The target is a Clr5 domain-containing protein from Ajellomycetaceae.

Target sequence: MAQAWKLWSPEEEVILLYFVSRKIRHEAVSELLQRRGYHRTSAGINYKLTTIRELHPYLSPSFRDWDPRKVDQYIDQKLDHDYVNELVNFTMEDSEVVVRHHGDEGLDQVRHRLLTGGISGTRGSGKPQELWGKEREKREEERGS

Starting binder: MTLLEELQERLDAKLEELNRRYKAEEAENSGASEEVEEAIWRAYIRQARAALREMEREYRRRQ

Predicted structure:
Amino acid sequence: MAQAWKLWSPEEEVILLYFVSRKIRHEAVSELLQRRGYHRTSAGINYKLTTIRELHPYLSPSFRDWDPRKVDQYIDQKLDHDYVNELVNFTMEDSEVVVRHHGDEGLDQVRHRLLTGGISGTRGSGKPQELWGKEREKREEERGS
Amino acid sequence: MTLLEELQERLDAKLEELNRRYKAEEAENSGASEEVEEAIWRAYIRQARAALREMEREYRRRQ
């Protein structure tokens, strides 16, 4: 039952908070959830974030900003650290979602926040910034057949 | 169609209408202060919350 009344699982909350705190637009986060098999609309995300802010205001210092260090502490309390890393692993397909919503420059900013915005520094893709740039360059140039 | 399925479809339609109006109002006020942007957001969330409560009440009343 993928309705607004369905309770959010810890997995869904972890994915939501992780990516929103790295300033990914809510429409993009909806797609990132859908790619992982979790069917939540942008409207559902907006409502859930308001509920989380009411329960845990320290996670969100202003109505649009979420503190990625506080969020990482919070999500590690909800699920095992290694399992969280699997859930929020940032793939090439995820980067395509972010490019559609943020553009190429926006993706570079998101990748920087994914690398630097947290307790352990890097999570998700694990790729250096240089490698991400080469992946984009490859797609645009179509090297080979 | 079950009662739950009917009410869920109506709720989803209402939430999409509210989201569309919120996006239009957000765009109309592009460049406004953060205080104005927050007020628009809060009004939208208040309406979404009311829609959820209304559907919950109808579900309880009709089951």

All structures and binding effects described here are computed, not measured.

The first design combines Y22E and E34D. Binder Tyr22 has no steady target contact, while Glu34 rests against target Phe63. Predicted binding is reduced, and the starting binder remains the incumbent. No reliable pose emerges, so neither mutation can be singled out.

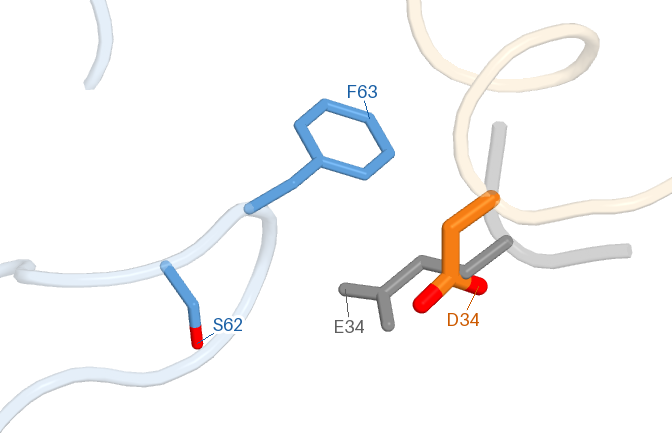
E34D near target Ser62 and Phe63, with the old side chain gray, the new one orange and target residues blue. These views use one predicted model apiece and draw its polar contacts as dashes; some don't hold up in repeat predictions, and the text doesn't count them.

The second design carries D12E, N19Y and W41N. Asp12 makes no lasting contact, Asn19 touches target Ala43, and Trp41 lies against target Asn46 and Phe63. The modelled grip tightens greatly, and this design becomes the incumbent. In a shifted pose, Tyr19 covers target Ser42 and Ala43, while Asn41 hydrogen-bonds to target Asn46 and Thr50 and still touches Phe63. Glu12 stays free, and Glu34 gains hydrogen bonds to the target backbone. A small amide plausibly suits this polar patch better than a bulky indole, though the mutations share the credit.

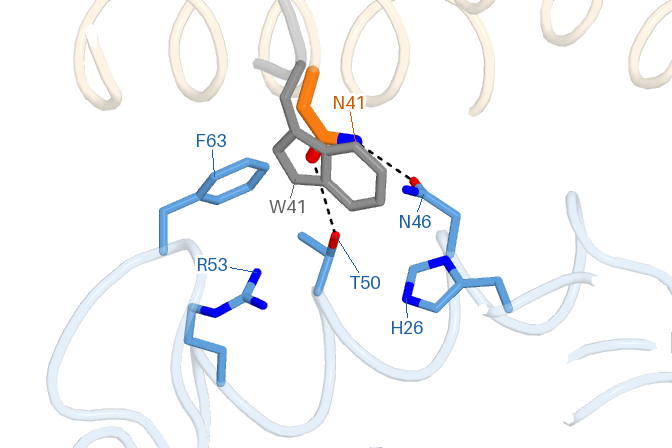
W41N with target His26, Asn46, Thr50, Arg53 and Phe63.

Next come L4I, Q8M and E38I. Leu4 and Gln8 contact target Met1, and Glu38 contacts target Phe63. Predicted affinity is severely compromised, and the incumbent stays. Ile38 still meets Phe63, but Ile4 and Met8 disengage. Several polar links also disappear, including that from Asn41 to target Thr50, suggesting a disturbance beyond the mutated sites.

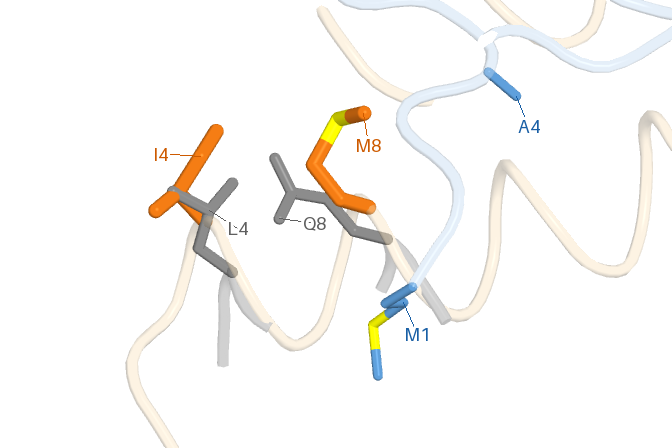
Q8M and L4I with target Met1 and Ala4.

L52G removes a side chain that sits against target Trp5 and Tyr47. Computed affinity falls far below the incumbent's. Gly52 holds no contact and the pose shifts. Glycine probably leaves a gap beside the two aromatic rings and may also destabilize the binder's second helix.

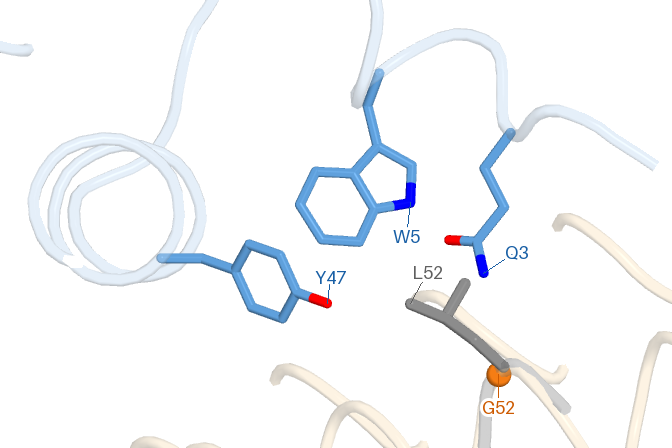
L52G with target Gln3, Trp5 and Tyr47.

N41Q and Y44F alter Asn41, which hydrogen-bonds to target Asn46 and Thr50, and Tyr44, which only grazes target Ala43 and Asn46. The variant is predicted to bind more avidly and becomes the incumbent. Gln41 keeps both bonds, and Phe44 settles against Ala43 and Asn46, perhaps because the ring fits closer without its hydroxyl. Binder Glu16 and Tyr22 gain hydrogen bonds to target Thr41 and Arg64, respectively.

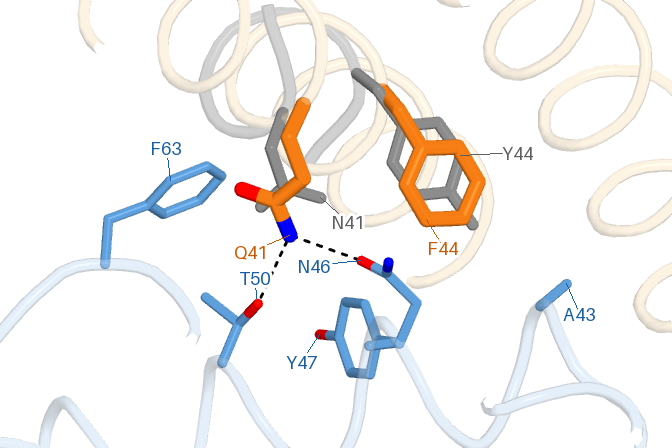
N41Q and Y44F with target Ala43, Asn46, Tyr47, Thr50 and Phe63.

E16R replaces the glutamate bonded to target Thr41. Predicted binding is essentially unchanged, and the mutation is not kept. Arg16 finds no steady partner, and binder Tyr22 loses its bond to target Arg64, so both links appear dispensable.

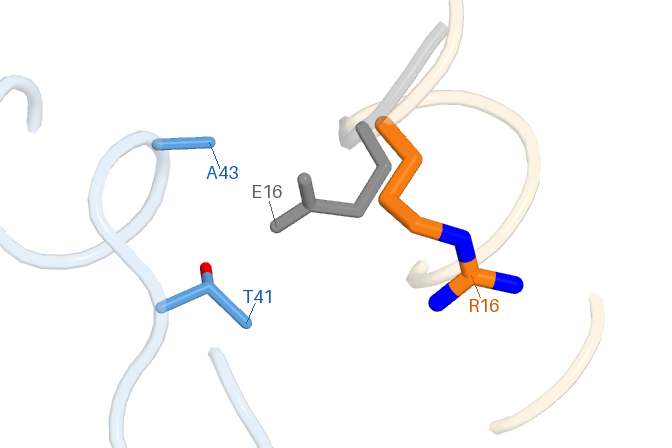
E16R with target Thr41 and Ala43.

Another design combines E16Y, E26I and F44A. Glu16 bonds to target Thr41, Glu26 forms a salt bridge with target Arg64, and Phe44 covers target Ala43 and Asn46. The modelled grip loosens greatly, leaving the incumbent in place. The pose is too uncertain to assign contacts. Losing a charge pair and an aromatic ring together may be responsible.

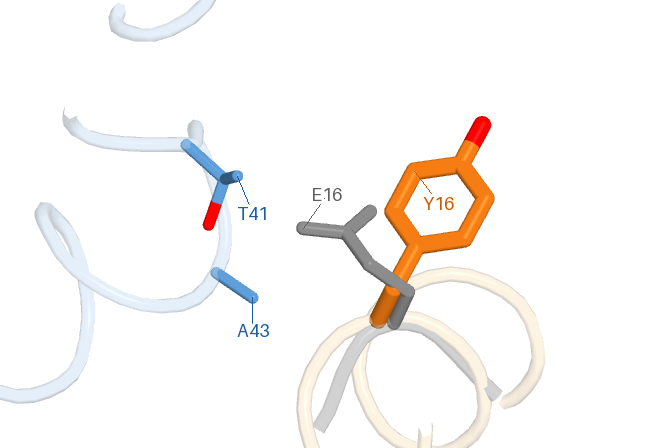
E16Y, laid onto the earlier design's pose, with target Thr41 and Ala43.

L4V, F44V and I45A each shrink a hydrophobic side chain. Leu4 brushes target Trp5, Phe44 meets target Ala43 and Asn46, and Ile45 lies on target Tyr47 and Thr50. Predicted affinity is badly compromised, and none is retained. No dependable pose results, possibly because too little bulk remains against the target helix.

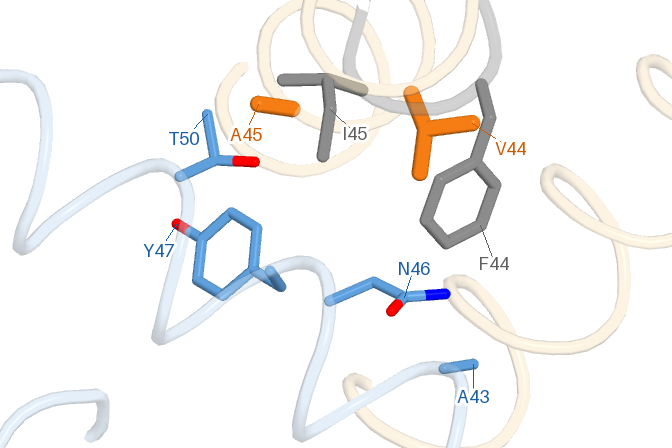
I45A and F44V with target Ala43, Asn46, Tyr47 and Thr50.

I45V alone trims one carbon from the side chain touching target Tyr47 and Thr50. Computed affinity is greatly diminished relative to the incumbent. Val45 keeps Thr50 but no longer reaches Tyr47. Valine is also hydrophobic and branched, so the loss most likely reflects its shorter reach.

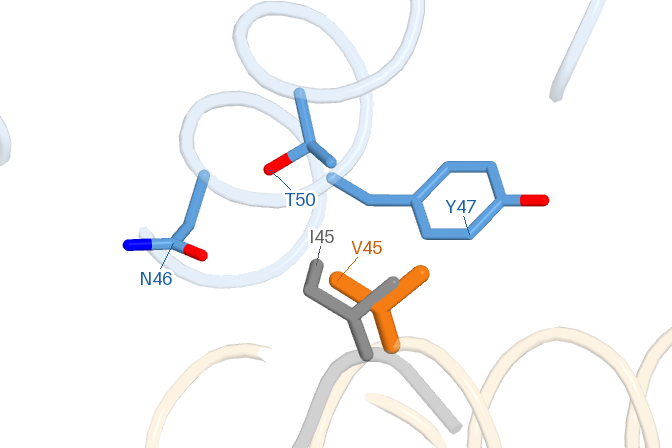
I45V with target Asn46, Tyr47 and Thr50.

F44S and L52G remove the ring beside target Ala43 and Asn46 and the leucine beside target Trp5, Lys6 and Tyr47. The variant is expected to bind far less avidly than the incumbent and is dropped. It has no credible pose. L52G was already costly alone, so the effect of Ser44 cannot be separated.

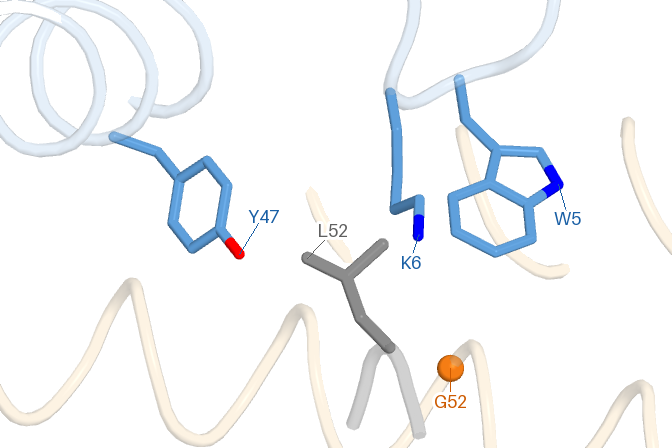
L52G, laid onto the earlier design's pose, with target Trp5, Lys6 and Tyr47.

The next design carries E34D, E38H and I45A. Both glutamates contact target Phe63, and Ile45 spans target Tyr47 and Thr50. Predicted binding is sharply reduced, and the incumbent holds. His38 keeps Phe63, Asp34 loses it, and Ala45 touches only Thr50. The missing Tyr47 contact echoes I45V and may explain part of the loss.

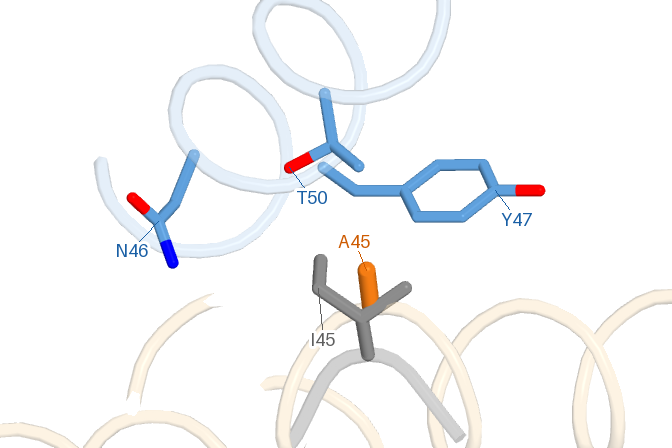
I45A with target Asn46, Tyr47 and Thr50.

E12Q and E26N neutralize Glu12, which skims target Thr41, and Glu26, which pairs with target Arg64. The modelled grip becomes much looser, and both are discarded. Gln12 hydrogen-bonds to target Trp5, but binder Leu11 and Leu52 lose that ring, and Asn26 has no partner. The new bond apparently cannot offset the lost packing and salt bridge.

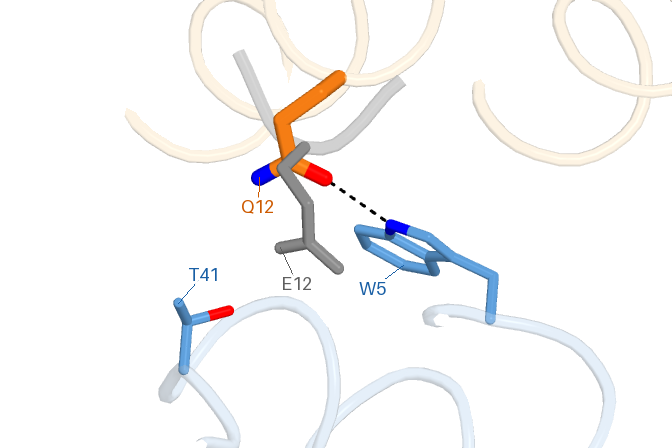
E12Q with target Trp5 and Thr41.

Q41N shortens the amide that bonds to target Asn46 and Thr50 and touches Phe63. Predicted affinity improves, making this the incumbent. Asn41 keeps both bonds, while binder Phe44 gains target Tyr47 and binder Glu37 gains Phe63. The shorter side chain may let the helices sit closer. This design differs from the second only by Y44F, so that mutation is also favorable by itself.

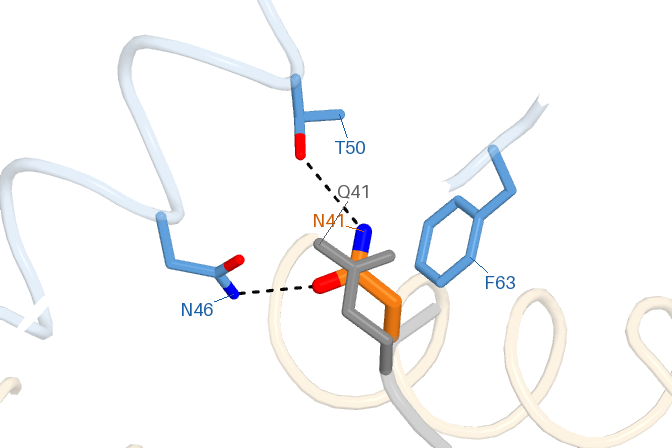
Q41N with target Asn46, Thr50 and Phe63.

E12D, E37L and N41H follow. Glu12 touches target Ala4, Glu37 contacts target Phe63 and pairs with Arg64, and Asn41 bonds to target Asn46 and Thr50. Computed affinity is about the same, so the incumbent stays. Asp12 disengages, Leu37 makes only glancing contact, and His41 keeps just the Asn46 bond. Binder Glu26 also loses its salt bridge. New contacts, including a hydrogen bond from binder Tyr19 to target Glu27, may compensate.

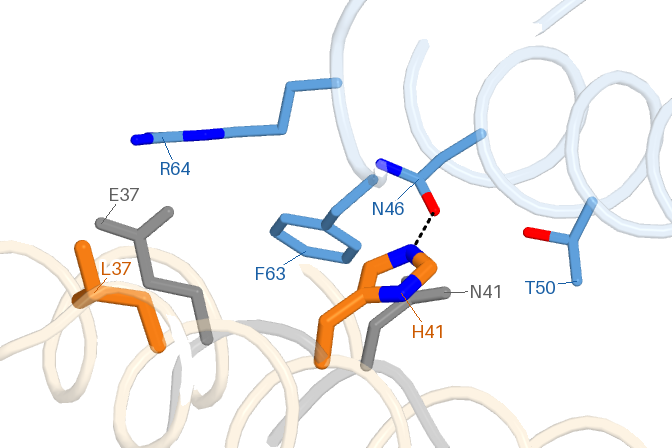
N41H and E37L with target Asn46, Thr50, Phe63 and Arg64.

K23S, E34K and L52A change Lys23, which grazes target Glu27, Glu34, which packs against target Phe63 and bonds to its backbone, and Leu52, which meets target Trp5 and Tyr47. The variant is predicted to bind less avidly and is set aside. Ser23 is free, Lys34 keeps the backbone bond, and Ala52 hardly reaches Trp5. Lost bulk at position 52 is a plausible contributor, as with glycine.

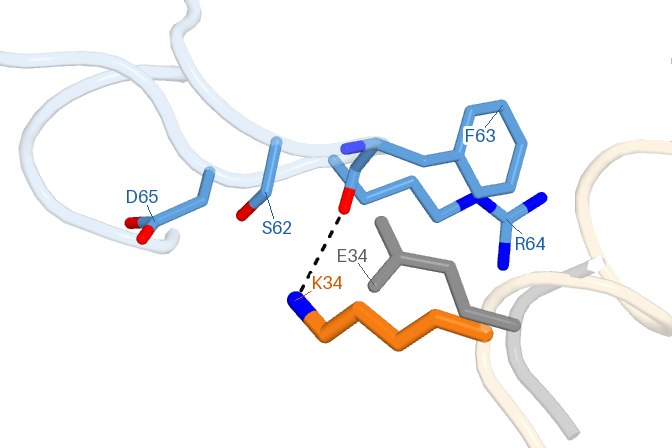
E34K with target Ser62, Phe63, Arg64 and Asp65.

L11F, L15E and E37L replace Leu11 on target Trp5, Leu15 at the edge of target Ala43, and Glu37 beside target Phe63 and Arg64. Predicted binding improves, and this design becomes the incumbent. Phe11 meets target Tyr47, Glu15 packs against Ala43, and Leu37 keeps Phe63 while giving up the salt bridge. Binder Arg49 gains a hydrogen bond to target Thr51, and Leu52 loses Tyr47 but retains Trp5. Added aromatic packing may help, although no mutation is isolated.

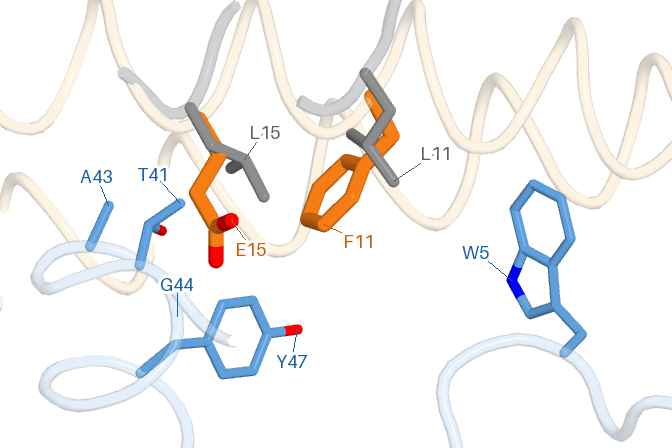
L15E and L11F with target Trp5, Thr41, Ala43, Gly44 and Tyr47.

This design is the best overall, with a confidently modelled interface and far stronger predicted binding than the start. It carries L11F, D12E, L15E, N19Y, E37L, W41N and Y44F.

Final binder: MTLLEELQERFEAKEEELYRRYKAEEAENSGASEEVLEAINRAFIRQARAALREMEREYRRRQ

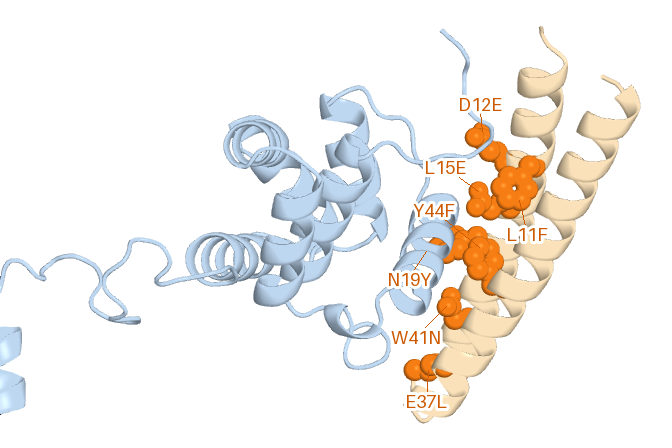
The final complex, with the target pale blue, the binder pale orange and side chains that differ from the start as orange spheres.

The predictions favor a binder that covers target Tyr47 and Trp5 with substantial hydrophobic side chains. Single mutations support Ile45 on Tyr47 and Thr50, Leu52 on Trp5, and phenylalanine over tyrosine at binder position 44. At position 41, asparagine is preferred to glutamine for bonding to target Asn46 and Thr50. Binder Phe11 on Tyr47, Tyr19 over target Ser42 and Ala43, and Leu37 on target Phe63 have support only in combination. The peripheral hydrogen bond to target Thr41 and the salt bridges to target Arg64 appear more negotiable. Above all, the predictions argue against shrinking binder positions 45 and 52, and every design that removes the ring at position 44 also fares poorly.